Mutational analysis of a nanobody designed against a RelE/StbE toxin

The starting design was a 121-residue nanobody (VHH), modelled against a surface of strands, helices and loops on the RelE/StbE replicon stabilization toxin from Methanosarcinaceae.

Target sequence: MKRVSVRLTPEADEVYEYLISKASYSKQEETILNAFHQKVELIKNDVHYGNPIAKRLIPSEYKSKYGVKNLFRVELPSFWRMLYTLTNGNPDVETLVIVLDITDHKKYDKIFGYKK

Starting nanobody: EVQLVESGGGLVQAGGSLRLSCAASGFTSGIKDMDWYRQAPGKQRVVVASILGVVITDYSNSVKGRFTISRDNAKNTVYLQMNSLKPEDTAVYYCAAYNTDNPFGREPDYWGQGTQVTVSS

Computed backbone of the complex, before any changes:
Amino acid sequence: MKRVSVRLTPEADEVYEYLISKASYSKQEETILNAFHQKVELIKNDVHYGNPIAKRLIPSEYKSKYGVKNLFRVELPSFWRMLYTLTNGNPDVETLVIVLDITDHKKYDKIFGYKK
Amino acid sequence: EVQLVESGGGLVQAGGSLRLSCAASGFTSGIKDMDWYRQAPGKQRVVVASILGVVITDYSNSVKGRFTISRDNAKNTVYLQMNSLKPEDTAVYYCAAYNTDNPFGREPDYWGQGTQVTVSS
Repeated sequence: MKRVSVRLTPEADEVYEYLISKASYSKQEETILNAFHQKVELIKNDVHYGNPIAKRLIPSEYKSKYGVKNLFRVELPSFWRMLYTLTNGNPDVETLVIVLDITDHKKYDKIFGYKK
Repeated sequence: EVQLVESGGGLVQAGGSLRLSCAASGFTSGIKDMDWYRQAPGKQRVVVASILGVVITDYSNSVKGRFTISRDNAKNTVYLQMNSLKPEDTAVYYCAAYNTDNPFGREPDYWGQGTQVTVSS
């Protein structure tokens, strides 16, 4: 069975740090943070846990900045979402899960160009 | 600049326990993928445990159930609690970290000097 490693882009890490900083003072951010942790564990047990995003719908920024070739979405509380991609690691780490964004629905719509 | 310093290694009898520490300077309290690696005599360096944040952990099959990785963000320190030690756990143990600016990197960007663990039968 392959080892799975999870990493965050700087963009996702910034939001993760925000959630950590607010969790002791905000029930909403605490709930989102706890759900993020639970979903990461689910993804580590089945890297295809998230909902696949059609390749034609992958945001151009992800393709140009990170060379993303596949994309998955996971629902979080309060209409937040996490977005991740799968890639190969070194021989000892067979699968990398790269969390690209952790976002509310407004930022999610901006990322995918759903603004009206 | 991240600097990692391991401590806590030593000689212990089989069945015993040790706790390794990895003190980081320049290490942020946020999410970094932190690993413990080990290198047995004549063998390649291999990962044994990883931690993301404070609760997301992973272990190699050879140490699962016996080793526990943890982090104390207040002390900027990562630990490896090693229980039920076996002679095959004898190795130099290294802590390692990845640069968040390159999350797609295949290998850790920062390494400690290593600490020797010797388990006698």

Residues are numbered sequentially along each chain, without an antibody numbering scheme. Nothing was measured: the structures were predicted, and every effect on binding was judged from a computed assessment of the interface.

Target R7, on a strand, formed hydrogen bonds with the CDR3 backbone at P103 and G105 and lay against nanobody D33 and Y98. Also in CDR3, F104 sat among target Y66, T85, T87 and I98, and R106 reached target N90. CDR2 placed L52 against target V6 and L8, while its residues V55 to D58 followed the target helix bearing H37, V40 and K44. Target R3 was held by nanobody V47, S50 and D58. Each mutant was built on and compared with the current lead, initially this design.

1. G53Y+P103N scored far below the starting design. In CDR2, G53 had only grazed target Y16, whereas P103 had rested on target T9 and made a backbone hydrogen bond to target R7. The mutant could not be placed reliably on the target. Tyrosine may have been too large for a glycine site, or CDR3 may have needed the rigidity of proline, but the two effects could not be separated.

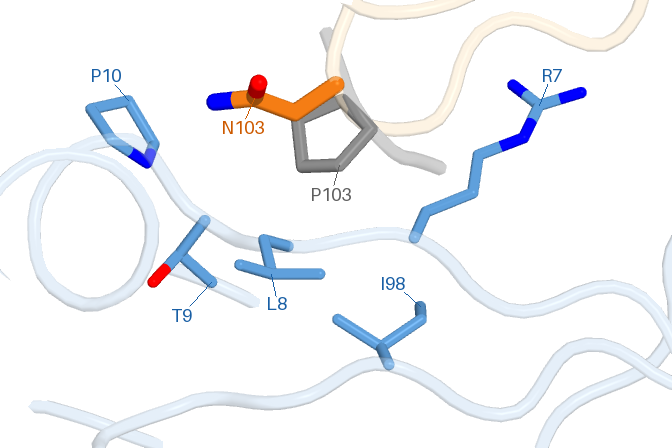
P103N near target R7, L8, T9, P10 and I98, with the old side chain in gray, the new one in orange and target residues in blue. Dashes in these pictures mark polar contacts in a single prediction; the discussion ignores those that don't recur across predictions.

2. Y98W+R106L left computed binding about the same and was not retained. Tryptophan lay against target R7 as tyrosine had, preserving an aromatic ring beside the arginine. Nanobody R106 had contacted target N90 and hydrogen-bonded to it through the backbone, while leucine leaned on target G89 instead. In this pairing, at least, a positive charge at position 106 appeared dispensable.

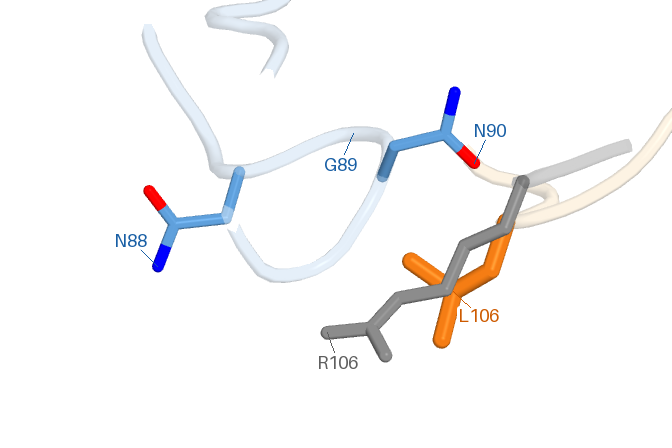
R106L beside target N88, G89 and N90.

3. L52V+R106Y was predicted to destabilize the complex. Nanobody L52 had covered target V6 and L8, and R106 had met target N90, but the mutant gave no dependable model for comparison. The shorter valine may have fallen short of the hydrophobic strand residues, or the tyrosine ring may have fitted the target loop poorly. Neither mutation was tested alone.

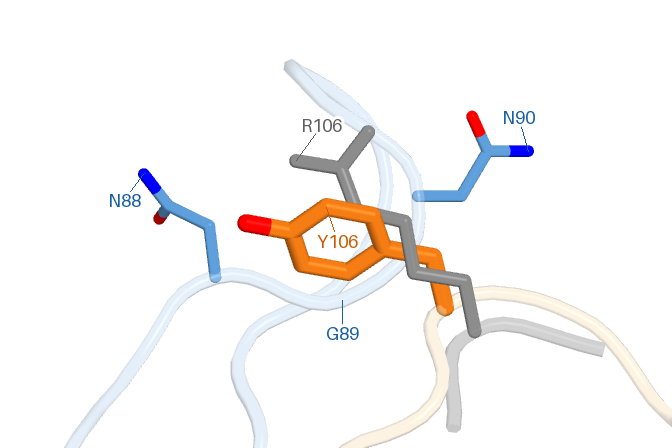
R106Y with target N88, G89 and N90.

4. D101E made no appreciable difference to predicted binding and was set aside. The CDR3 aspartate had made only glancing contact with target P10, and glutamate did the same. Lengthening an acidic side chain at the edge of the interface brought it no new partner.

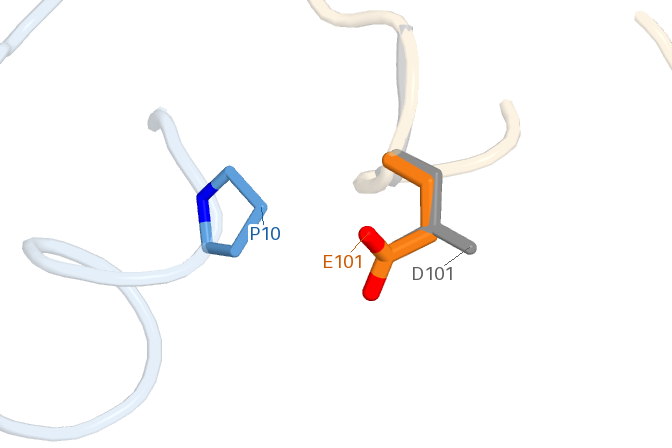
D101E next to target P10.

5. With R106P, computed binding went down. The backbone of nanobody R106 had hydrogen-bonded to target N90, and the placement of the mutant was too uncertain to show what replaced that bond. Proline lacks an amide hydrogen and restricts backbone rotation, either of which could have disturbed the approach of CDR3 to the target loop.

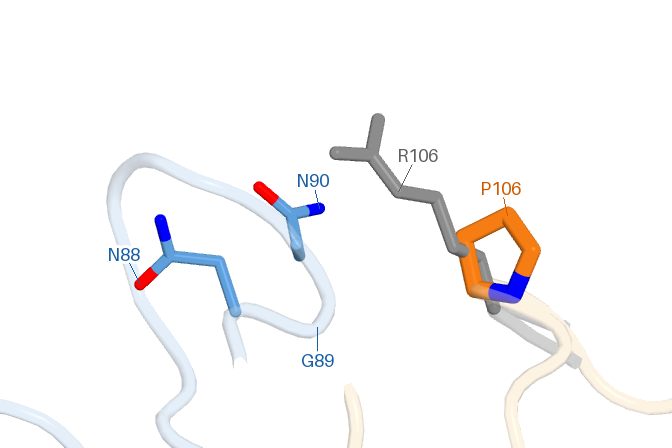
R106P alongside target N88, G89 and N90.

6. T100N scored level with the current lead, which remained the starting design. Threonine at this CDR3 position had brushed target L8 and P10, and asparagine brushed target P10 and D13. Exchanging one small polar side chain for another shifted these marginal contacts without making any of them substantial.

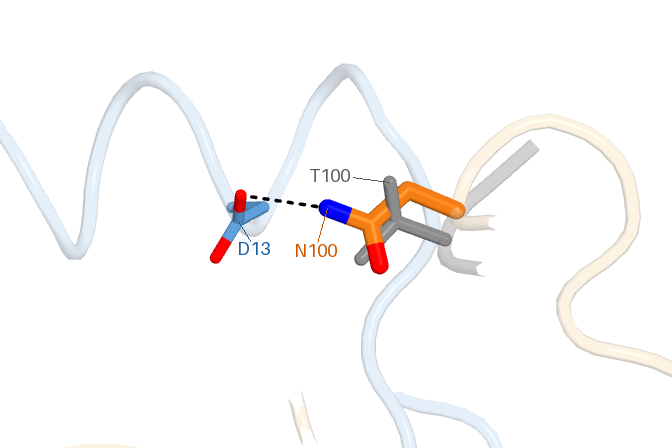
T100N near target D13.

7. G105A was predicted to boost binding, and this mutant became the current lead. The backbone hydrogen bond from position 105 to target R7 was present both before and after, so the contacts did not explain the gain. Alanine allows fewer backbone conformations than glycine and may have helped hold CDR3 in the shape that met the target strand.

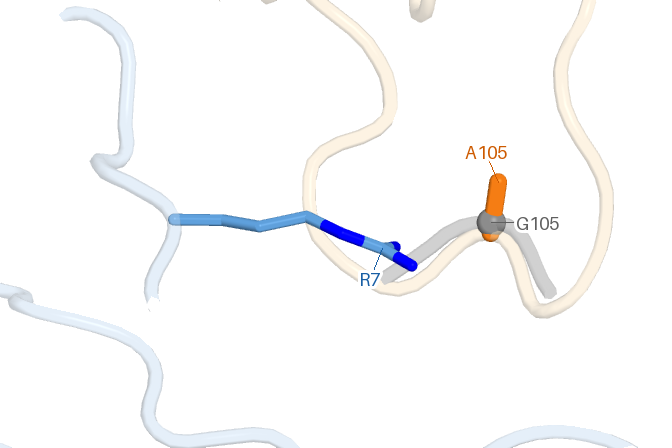
G105A beside target R7.

8. Y98F, added to G105A, had a neutral effect on computed binding and was not kept. In the current lead, nanobody Y98 both lay against target R7 and hydrogen-bonded to it. Phenylalanine, which lacks the hydroxyl, preserved only the packing. This suggested that the ring supplied most of what the position contributed, consistent with the tolerance of tryptophan in mutant 2.

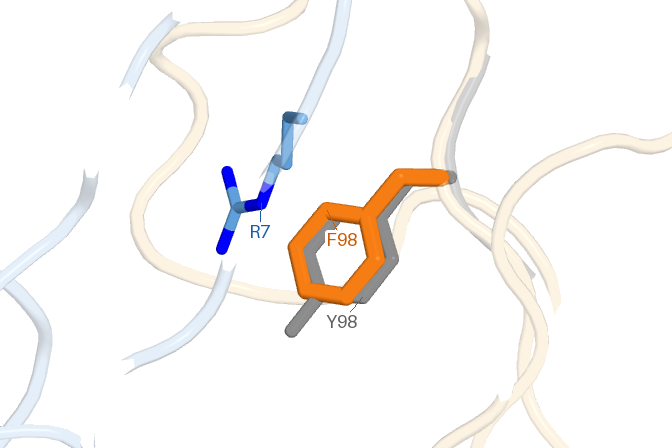
Y98F with target R7.

9. D101L neither raised nor lowered predicted binding appreciably, and the current lead stood. Like aspartate, leucine only skimmed target P10. A hydrophobic side chain generally helps when it can be buried against a partner, and position 101 seemed too peripheral for that. Removing the negative charge carried no evident cost either.

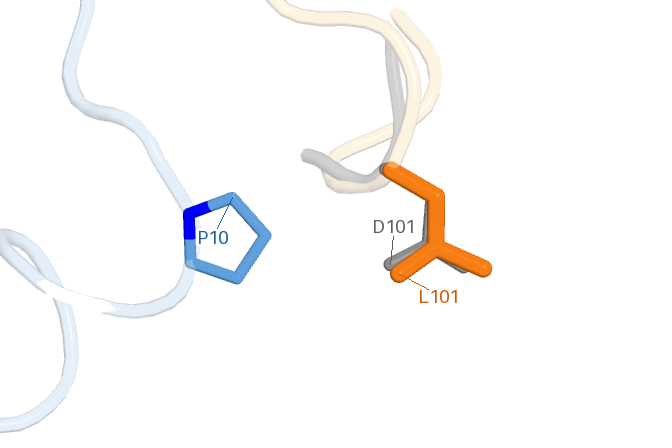
D101L near target P10.

10. T57W was predicted to diminish binding. In CDR2, T57 had hydrogen-bonded to target K44 through its backbone, and no trustworthy arrangement of the complex emerged for the mutant. Although tryptophan offers the same backbone groups, its large indole ring may have crowded its surroundings or shifted the segment of CDR2 that ran along the target helix.

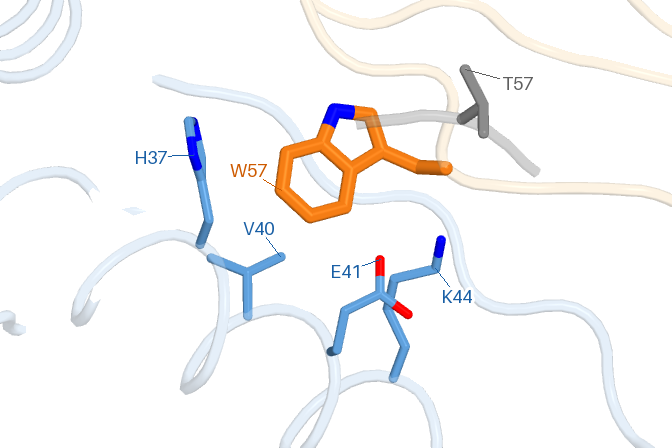
T57W with target H37, V40, E41 and K44.

11. Y98F+T100I scored far above the current lead, and both mutations were carried forward with G105A. Nanobody F98 again stayed against target R7 without the hydrogen bond. Where T100 had scarcely reached target L8 and P10, isoleucine settled against target T9, P10 and D13. In addition, K32 of CDR1 gained packing and a salt bridge with target D13. Because Y98F alone had been neutral on the same background, T100I was the likely source of the gain, although cooperation between the two was not excluded. Isoleucine retains the branching of threonine but is larger and nonpolar, which probably let it fill space that threonine and asparagine had left open.

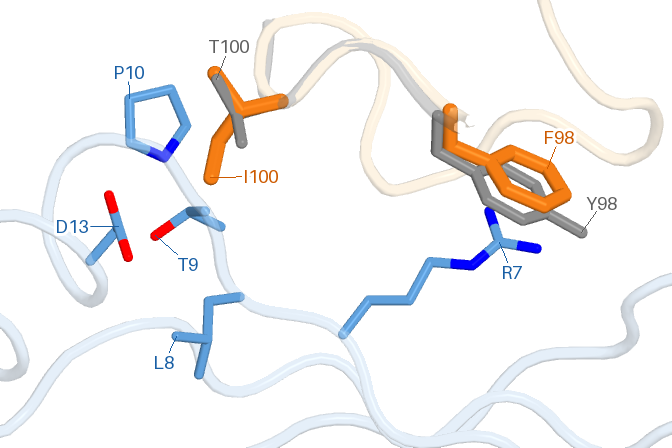
Y98F+T100I among target R7, L8, T9, P10 and D13.

12. D101E, repeated on this new background, again left computed binding essentially unchanged and was not adopted. Both aspartate and glutamate remained at the fringe of target P10. The closer fit of the neighbouring nanobody residue I100 had evidently not drawn position 101 into the interface.

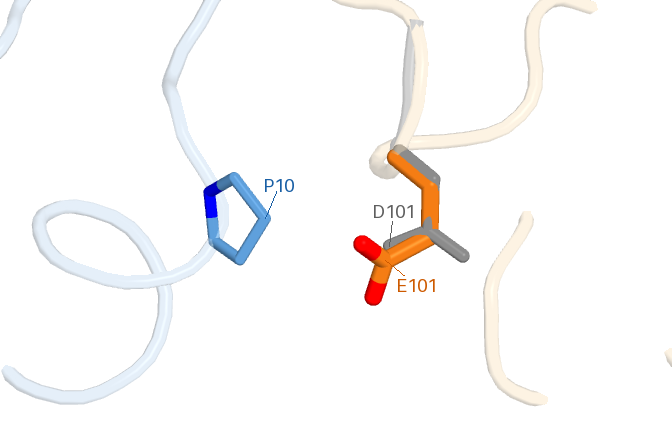
D101E beside target P10.

13. R106P, also repeated, scored below the current lead. Arginine at this stage rested on target G89, whereas proline made only faint contact with target N90. Nanobody I100 also lost its contact with target T9, suggesting that the constraint was transmitted along CDR3. Proline was thus unfavorable on both backgrounds while leucine had been tolerated in mutant 2, which pointed to backbone geometry more than to the loss of charge.

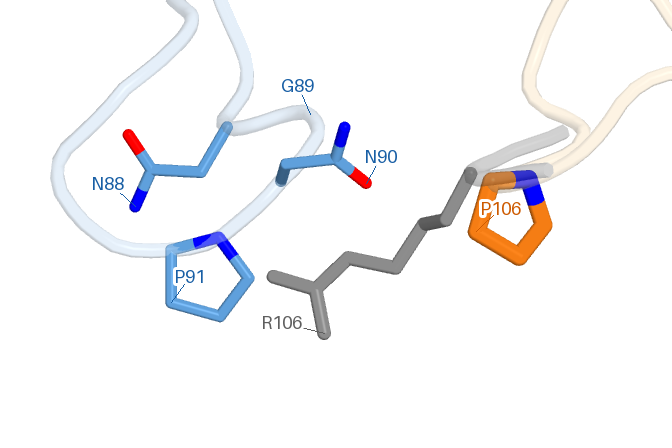
R106P near target N88, G89, N90 and P91.

14. Computed binding went down with L52G. Leucine had spanned target V6, R7 and L8, and glycine retained only a trace of contact with V6. Nanobody V54 picked up contacts with target L8, F36 and V40, but nanobody K32 and V55 lost their packing against target D13 and H37, respectively. The salt bridge between nanobody D33 and target R7 also disappeared. Removing the leucine side chain probably left a hydrophobic gap, and the rearrangement around it did not compensate.

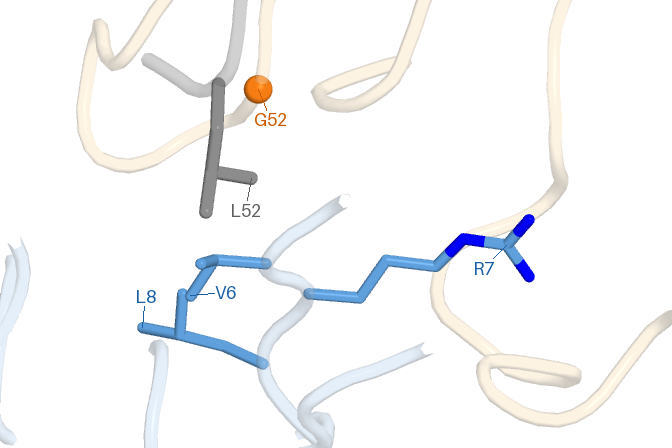
L52G with target V6, R7 and L8.

15. A105Y was predicted to destabilize the complex severely. The backbone hydrogen bond to target R7 survived, and nanobody P103 gained a contact with target I98, but nanobody I100 lost its packing against target T9 and P10. Accommodating the ring may have displaced CDR3 from that patch. Taken with G105A, the result suggested that position 105 had room for a methyl group but was poorly suited to a bulky aromatic.

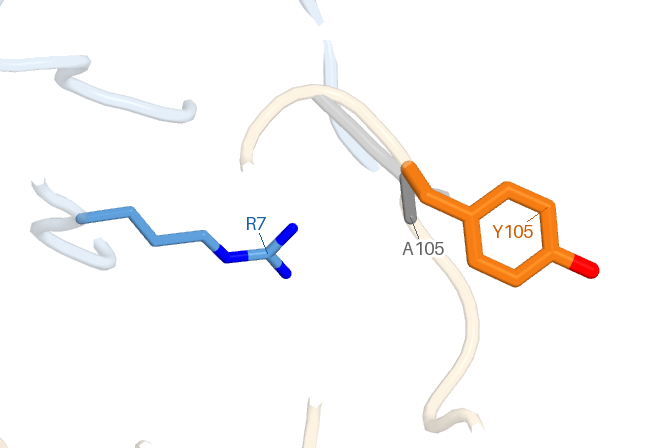
A105Y next to target R7.

16. D33N was predicted to stabilize the complex and was incorporated into the current lead. The CDR1 aspartate had formed a salt bridge with target R7. Asparagine gave this up, but lay against R7 and hydrogen-bonded to the backbone of target V6. Unlike a charged carboxylate, its amide can donate a hydrogen bond, and it costs less to remove from water. Those properties may have outweighed the lost charge pair at a site so close to the target strand.

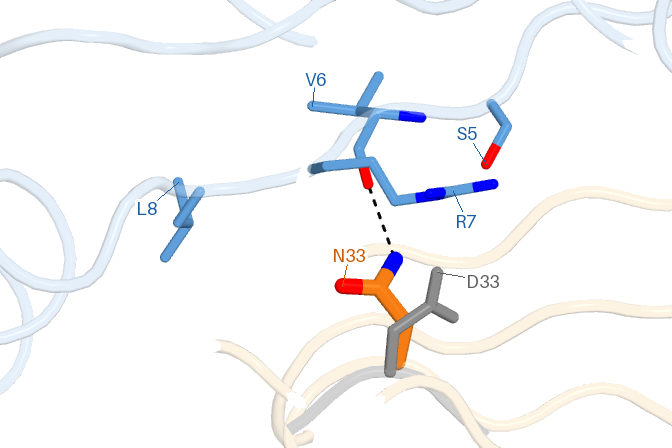
D33N alongside target S5, V6, R7 and L8.

17. I100L scored on a par with the current lead, and isoleucine was retained. Leucine preserved the contacts with target P10 and D13 and exchanged target T9 for L8. Elsewhere, nanobody framework residue V46 lost contact with target D92. The similar outcomes suggested that a nonpolar side chain of this size mattered more at position 100 than its exact branching.

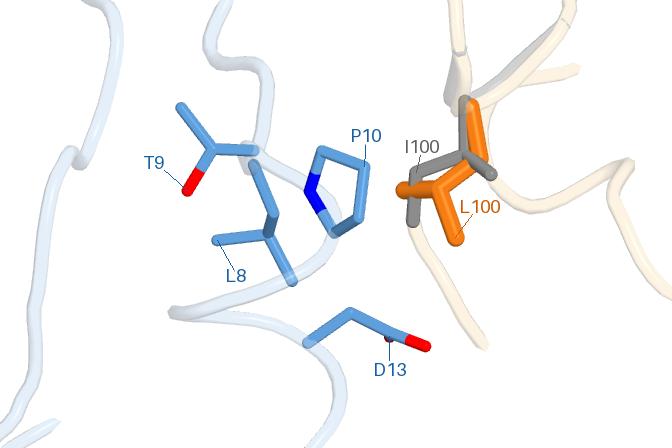
I100L among target L8, T9, P10 and D13.

The best design overall was mutant 16, which carried D33N+Y98F+T100I+G105A. It scored far above the starting design, and its interface was predicted with confidence.

Final nanobody: EVQLVESGGGLVQAGGSLRLSCAASGFTSGIKNMDWYRQAPGKQRVVVASILGVVITDYSNSVKGRFTISRDNAKNTVYLQMNSLKPEDTAVYYCAAFNIDNPFAREPDYWGQGTQVTVSS

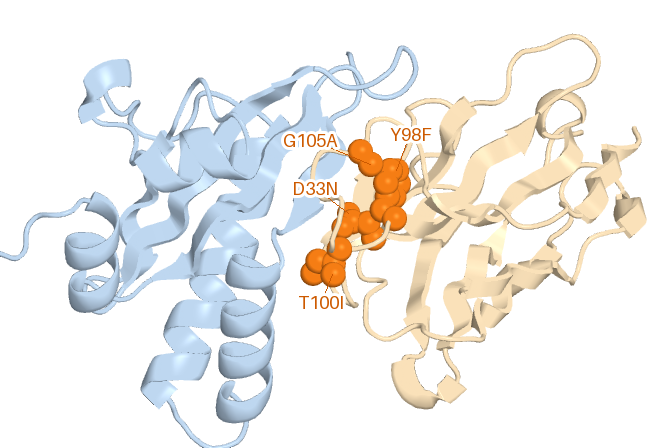
The whole final complex, with the target in pale blue, the nanobody in pale orange and the side chains that differ from the start as orange spheres.

The predictions favored a binder organized around the target strand at V6 to L8, and especially around R7. On the nanobody, this meant a neutral amide at position 33 to bond with the target backbone, leucine at 52 to cover the hydrophobic strand residues, and an aromatic ring at 98, with no need for a hydroxyl. The CDR3 backbone bonded to target R7 at P103 and at position 105, where alanine was preferred to glycine. Isoleucine or leucine at nanobody position 100 suited the adjoining patch at target P10 and D13.

Other contacts in the final model were never probed by mutation. Nanobody K32 formed salt bridges with target D13 and E17, and nanobody D58 formed one with target R3. Nanobody V55 and I56 offered nonpolar surface to the target helix at H37 and V40, and the ring of nanobody F104 lay among target Y66, T85, T87 and I98.

The predictions disfavored removing the side chain at nanobody position 52, placing a large aromatic at 57 or 105, and introducing proline at 106. G53Y+P103N and L52V+R106Y were unfavorable as pairs, and the substitutions at the peripheral position 101 offered nothing. Overall, the models favored close nonpolar packing and hydrogen bonds along the target strand, with side chains sized to leave the fit of the binding loops undisturbed.